The binder covered a largely hydrophobic surface of an alpha/beta fold hydrolase from Chloroflexota, spanning the edge of a strand, the helix near the C-terminus, and neighboring loops and helices. All structures and outcomes here were computed, not measured in experiments.

Target sequence, possibly a single domain: MVRGQRGWPWMYLNLPYLGEAEAAYNKGDLELVAEIETQIWFQGGGRTAAQVSPTMRQLAYEMNYRALTHEAKKLGKRLPDAAVPSAERLGELNIPTLIIVGEHDIPYITAAADYMLERIPSAHKAIMADAAHLPNMDHPAEFQRLVGAFLAGLRIST

Starting minibinder, 63 residues: MRVTVHSFFGGRRFVFDDPDEFLRALRGDDDDDEDLLEYFFLRSPLSGSRFSPFDPIWVITAD

Structure prediction before any mutation:
């Protein structure tokens, strides 16, 4: 059973639609898994390989491939204890919150972003044009500008 | 100001006590240049990503 049924039903119901990546993973074809996942997550639902930066696409592919082969040595140094708010406790986040989502991210991610925006009292959402699941790689300068503006606004308010 | 990047589904987060360190990490041009990207990819298919929700959405909080 998937824990996400605590108010996140859309996030878990469509997992079987990644069947090609699952089949490749079960065969140990990690290169094919990385390629399929680059199409789904880096390119997104509205972009072809010709419509994204080839350098950044290759980087996303290589990083995912490395993660698939389990480069865990760096994870243990950066992971704090992980008490993650459940969907029904989002209203308890009473601090400034920025949600960034790419225009071409898959629909269930954009739906989750909207669900959080409605339930987190101090949340704001920014949609980045011509970006998908990794907007910081698609348009790093615009991503940094959005984050910088968010943080600068908080420094002025305090 | 403390900046936190949240993973709501993997239970992971990155905490930065210096906003300028966070902005520098986003550029990814030094020894820590892949930390945020590794955050996205290291909860990867070995953890069953094809059968679990993808995490994270870029959710950034500051206090």

Each round made swaps in the incumbent, the best binder so far, and was judged against it.

## Round 1: P53N/F54S

Binder P53 grazed target Y108, and binder F54 rested against target L18 and W41. Checked in silico, P53N/F54S looked like a wash, and the starting design stayed. Neither new residue held a steady contact, but the pose shifted and binder F51 reached target W41, perhaps making up for the lost ring.

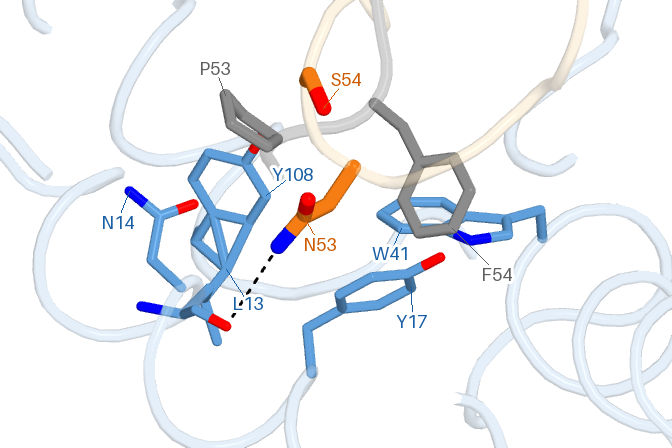
P53N/F54S near target W41 and Y108, with the old binder laid onto the new pose, old side chains gray, new ones orange and target residues blue. In every panel, a dashed line is a polar contact in that particular model; only those that persist from model to model count as bonds in the text.

## Round 2: S49E

Binder S49 hydrogen-bonded to target E37. The S49E variant's predicted grip was tighter, and it became the incumbent. Glutamate bonded to the backbone of target L79 instead, and in a shifted pose binder S52 and P53 engaged target N64. The benefit may have come from reseating this whole loop.

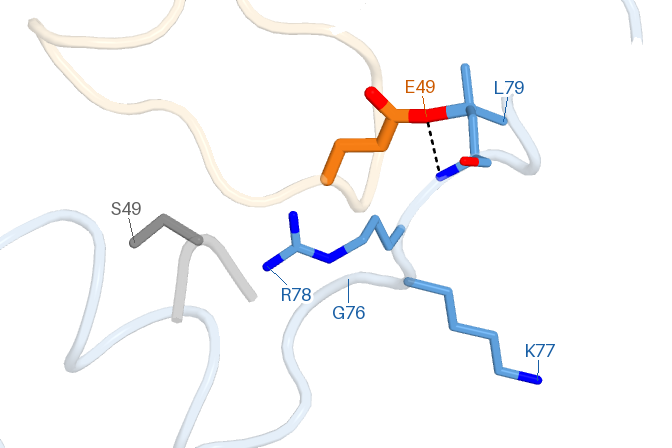
S49E near target K77, R78 and L79, with the old binder laid onto the new pose.

## Round 3: L26V/L42N/R50D

Binder L26 lay against target F143, Q144 and V147, while binder L42 brushed target R66. Binder R50 touched target A67 and formed a salt bridge with target E71. Together, the swaps were predicted to make the design bind better, and all were carried forward.

V26 kept target F143 and Q144, N42 had no steady partner, and D50 paired with target R78. With both charges available on this part of the target, the reversal may simply have found a better partner, but no swap was isolated.

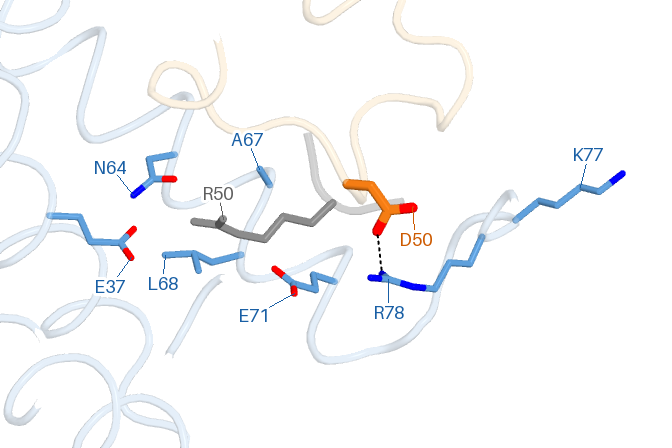
R50D among target A67, E71, K77 and R78.

## Round 4: F54Q

Binder F54 now nestled among target E37, T38, W41, A60, N64, H133 and L134. There was reason to expect much weaker binding from F54Q, and it was dropped.

Glutamine kept only target W41 and a backbone hydrogen bond to target H133, and the pose moved. A flexible, polar side chain probably could not fill the pocket as the ring had. Serine may have been tolerated in round 1 because the ring had not yet settled there.

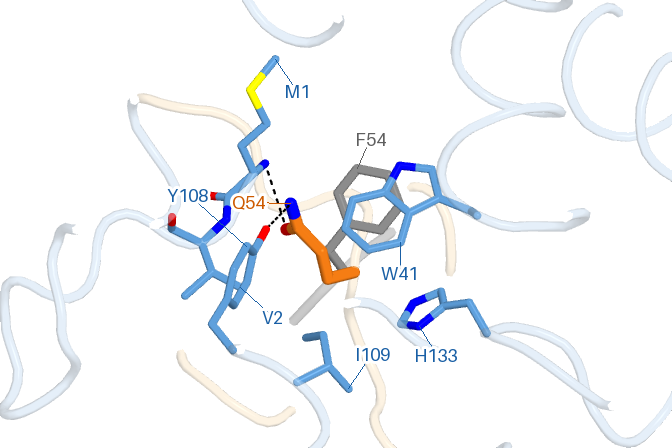
F54Q near target W41 and H133, with the old binder laid onto the new pose.

## Round 5: P56V

Binder P56 hydrogen-bonded through its backbone to target H133. The computed comparison showed P56V to be about even, so the incumbent held. Valine kept that bond, suggesting that the main chain mattered more here than the side chain.

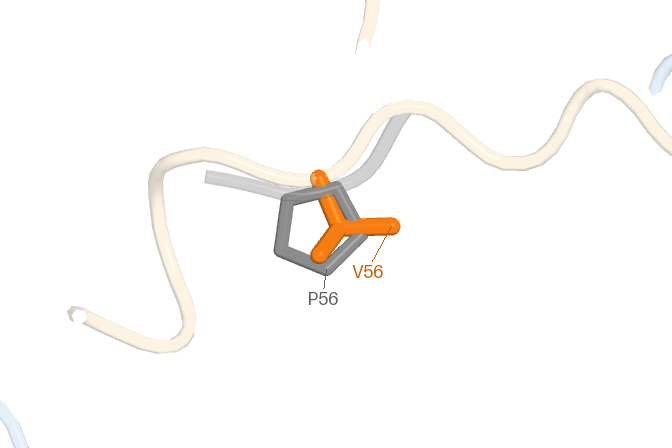
P56V, with no target residue close enough to be drawn.

## Round 6: F8V/W58F

Binder F8 touched target W8, Y108, I109 and A112. Binder W58 lay against target I100, P135, N136 and F143, with hydrogen bonds to the backbones of target I100 and H133. The modelled grip of F8V/W58F was looser, and the pair was discarded.

V8 reached only target M116. F58 kept much of the packing and the backbone pairing with target I100, but lacked the indole NH to bond to target H133. This round alone could not apportion the loss.

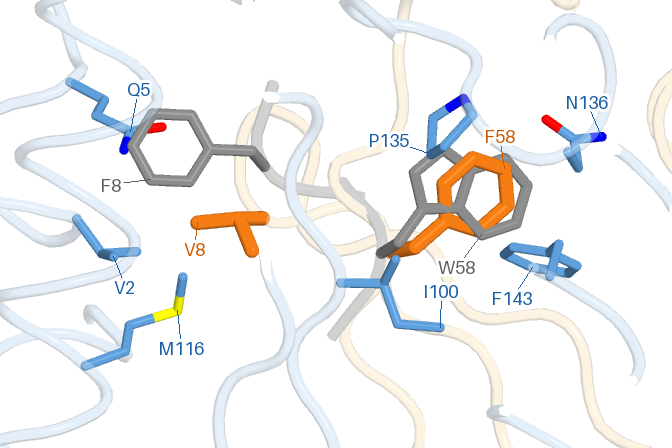
W58F and F8V, with target I100, M116, P135, N136 and F143.

## Round 7: L46K

Binder L46 had no steady target contact. With L46K, the design was predicted to bind much as before, and leucine stayed. Lysine found no partner either, so its charge probably had little to act on.

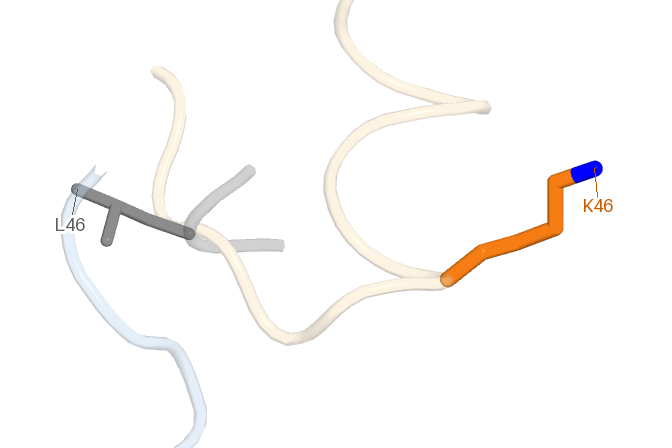
L46K, with the old binder laid onto the new pose and no target residue close enough to be drawn.

## Round 8: F51L

Binder F51 only skimmed target A67. F51L was expected to leave binding neither stronger nor weaker, and was not kept. Leucine skimmed the same residue, so the ring apparently added little in this pose.

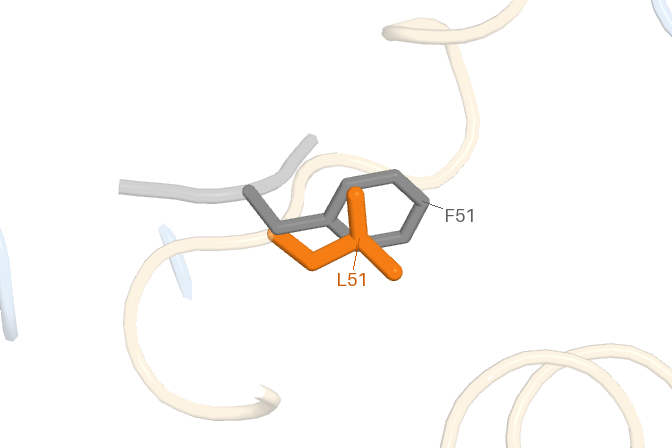
F51L, with no target residue close enough to be drawn.

## Round 9: F41Q/P56V

Binder F41 leaned on target R66 and A67, and binder P56 still had its backbone bond to target H133. In silico, F41Q/P56V looked like an upgrade, and both swaps entered the incumbent.

Q41 lay against target M63 and R66, hydrogen-bonding to the former's backbone and to the arginine, while V56 kept the old bond. Since P56V alone had been neutral on the same incumbent, F41Q was the likely source. An amide can satisfy polar groups that a phenyl ring merely covers.

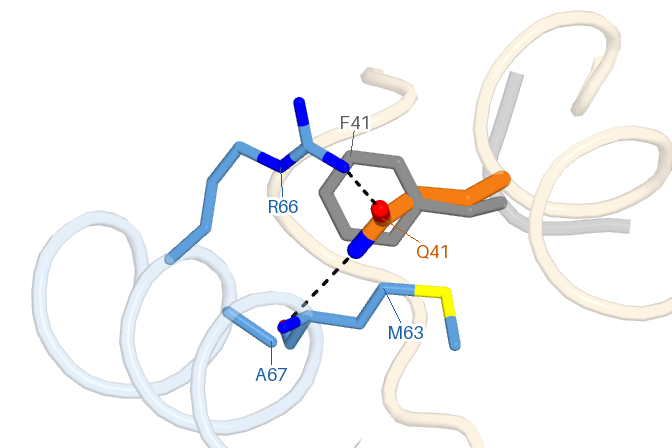
F41Q beside target M63, R66 and A67.

## Round 10: F8G/A62Q

Binder F8 contacted target W8, Y108 and I109. Binder A62 paired backbones with target P96 and sat against target F150. The predicted grip of F8G/A62Q was far looser, and the incumbent stood.

G8 made no steady contact. Q62 kept the pairing but touched target L151 instead, and binder M1, P19 and D20 lost contacts with target L154 and R155. Stripping the ring, crowding the terminal helix with glutamine, or both could have been responsible.

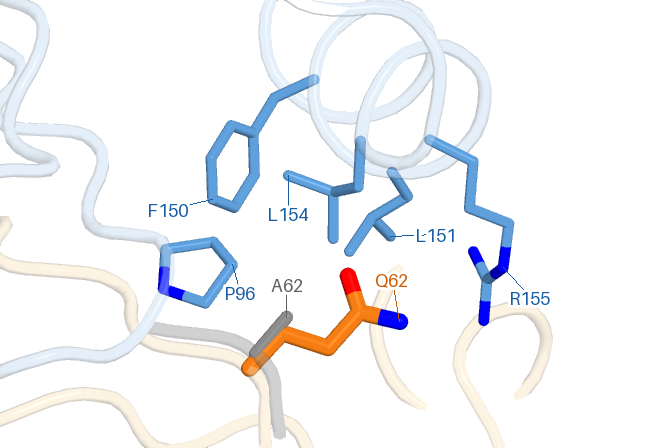
A62Q among target P96, F150, L151, L154 and R155.

## Round 11: W58F

Binder W58 still sat among target I100, P135, N136 and F143 and bonded to the backbone of target H133. W58F alone was predicted to make no real difference, and tryptophan stayed.

Phenylalanine lost the H133 bond and the packing against I100, but kept the backbone pairing and the other neighbors. An aromatic ring seemed sufficient, which pointed to F8V as the liability in round 6, although the incumbent had since changed.

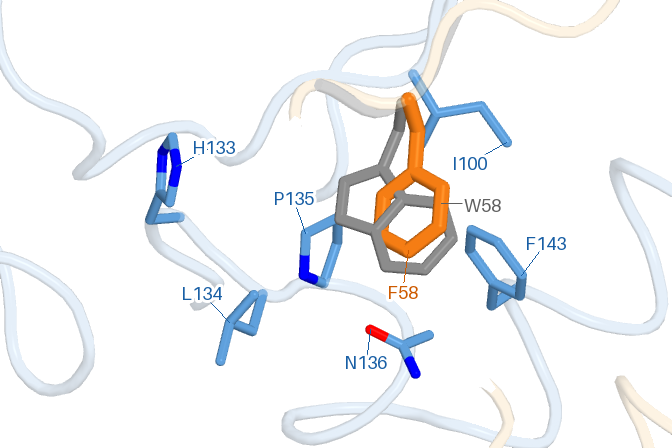
W58F among target I100, H133, P135, N136 and F143.

## Round 12: R13S/E49R

Binder R13 had no steady partner, while binder E49 now touched target R66 and H70 and shared a backbone bond with target A67. Binding was expected to be about the same with R13S/E49R, and neither swap was adopted.

S13 also lacked contacts. R49 formed a salt bridge with target E71 but approached the like charge of target R3, effects that may have cancelled. Position 49 did not appear to require an acid.

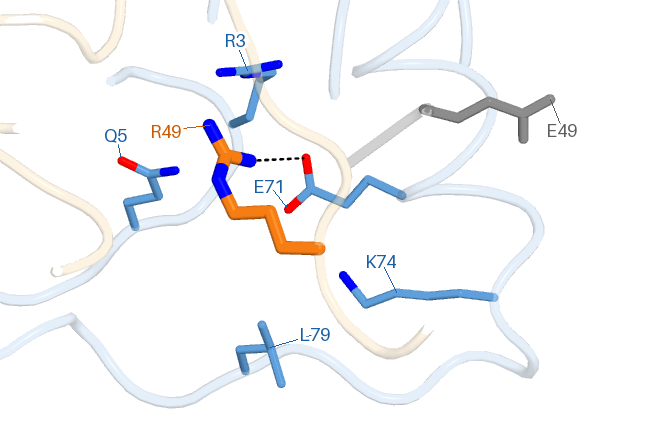
E49R near target R3, E71 and L79, with the old binder laid onto the new pose.

## Round 13: H6Y/I60R

Binder H6 touched target L90, and binder I60 paired backbones with target L98. In the computed comparison, H6Y/I60R was a severe downgrade and was rejected.

The complex could not be modelled with confidence, leaving no reliable new contacts. A long, charged arginine could plausibly have disrupted strand pairing in these hydrophobic surroundings, but H6Y could not be ruled out.

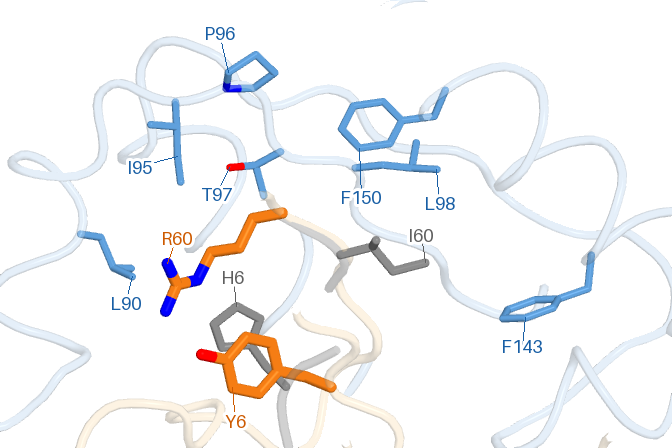
I60R and H6Y, with target L90, L98, F143 and F150.

## Round 14: D20K/L36F

Binder D20 formed a salt bridge with target R155, and binder L36 lightly touched target N136 and F143. The D20K/L36F variant's modelled hold was looser, so it was set aside.

K20 had no steady contact, F36 only grazed target N136, and binder P19 and V3 lost target R155 and L151, respectively. Placing lysine where an acid had paired with arginine was a plausible cause, though the swaps were not separated.

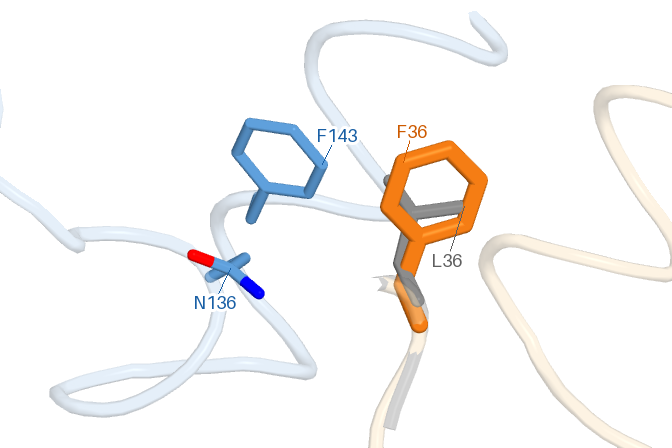
L36F near target N136 and F143.

## Round 15: D35N/P45Y

Binder D35 hydrogen-bonded to target N136, and binder P45 had no steady contact. D35N/P45Y was predicted to improve binding and became the incumbent.

N35 settled against target M137. Y45 lay along target R66 and H70 and hydrogen-bonded to the backbone of target A67, while binder G48 gained a backbone bond with target K77. Tyrosine offers both a flat face and a hydroxyl, which may have suited this polar helix, but neither swap was tried alone.

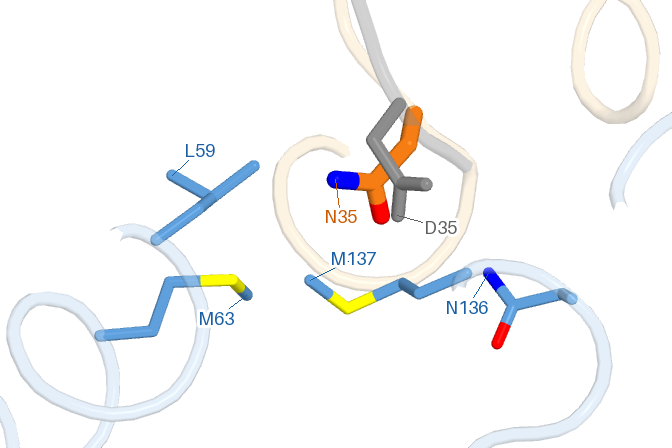
D35N near target L59, M63, N136 and M137.

## Round 16: S44A/P53L

Binder S44 had no steady partner, and binder P53 rested on target M63, N64 and L134. There was little reason to expect stronger or weaker binding from S44A/P53L, and the incumbent remained. A44 made no steady contact, and L53 kept proline's neighbors, suggesting that either nonpolar side chain could cover this patch.

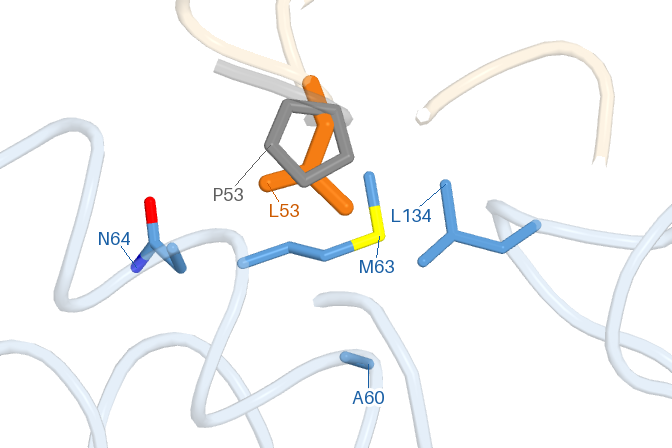
P53L among target A60, M63, N64 and L134.

## Round 17: P53L/W58F

Binder P53 again rested on target M63, N64 and L134, with binder W58 in its site by target I100, H133, P135, N136 and F143. Checked in silico, P53L/W58F came out about level and was not kept. L53 retained the same neighbors, and F58 again gave up the H133 bond and I100 packing. Both probably preserved enough hydrophobic contact.

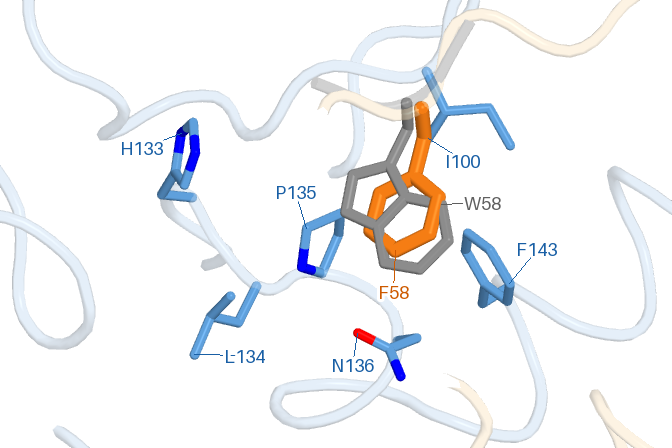
W58F among target I100, H133, P135, N136 and F143.

## What the predictions favored

The best design came from round 15 and was predicted to bind far better than the start, with a confidently modelled interface. It carried L26V, D35N, F41Q, L42N, P45Y, S49E, R50D and P56V.

Final sequence: MRVTVHSFFGGRRFVFDDPDEFLRAVRGDDDDDENLLEYFQNRSYLSGEDFSPFDVIWVITAD

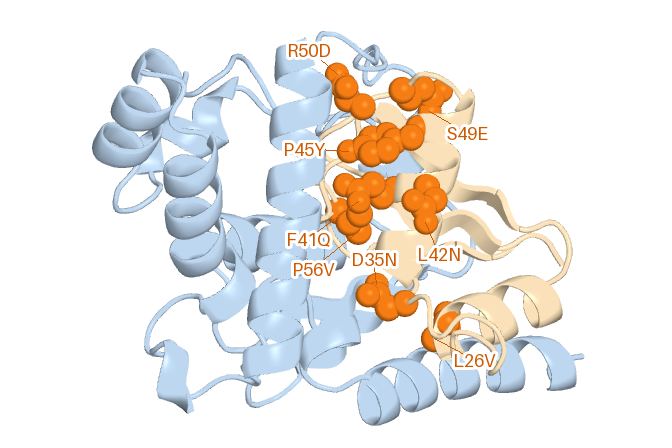
The whole final complex, with the target pale blue, the binder pale orange and side chains that differ from the start as orange spheres.

The predictions favored a hydrophobic core built on backbone pairing of binder positions 58, 60 and 62 with target I100, L98 and P96. Binder 54 was best left as phenylalanine in the pocket by target W41, H133 and L134. Binder 58 accepted either tryptophan or phenylalanine against target P135 and F143, and binder 53 either proline or leucine. Nonpolar residues at binder 3, 22, 23 and 26 covered the target's terminal helix, with binder D20 pairing with target R155.

Along target M63 to H70, the favored designs offered side chains that could both pack and hydrogen-bond, namely glutamine at binder 41 and tyrosine at 45. Binder E49 and D50 sat against the target's K77 to L79 loop, though arginine was tolerated at 49. Binder 13, 44, 46 and 51 seemed to contribute little.

The clearest swap to avoid was F54Q once that pocket was occupied. Shrinking binder F8, enlarging A62, putting a charge at I60 and reversing the charge of D20 also looked risky, though each was tried only alongside another swap.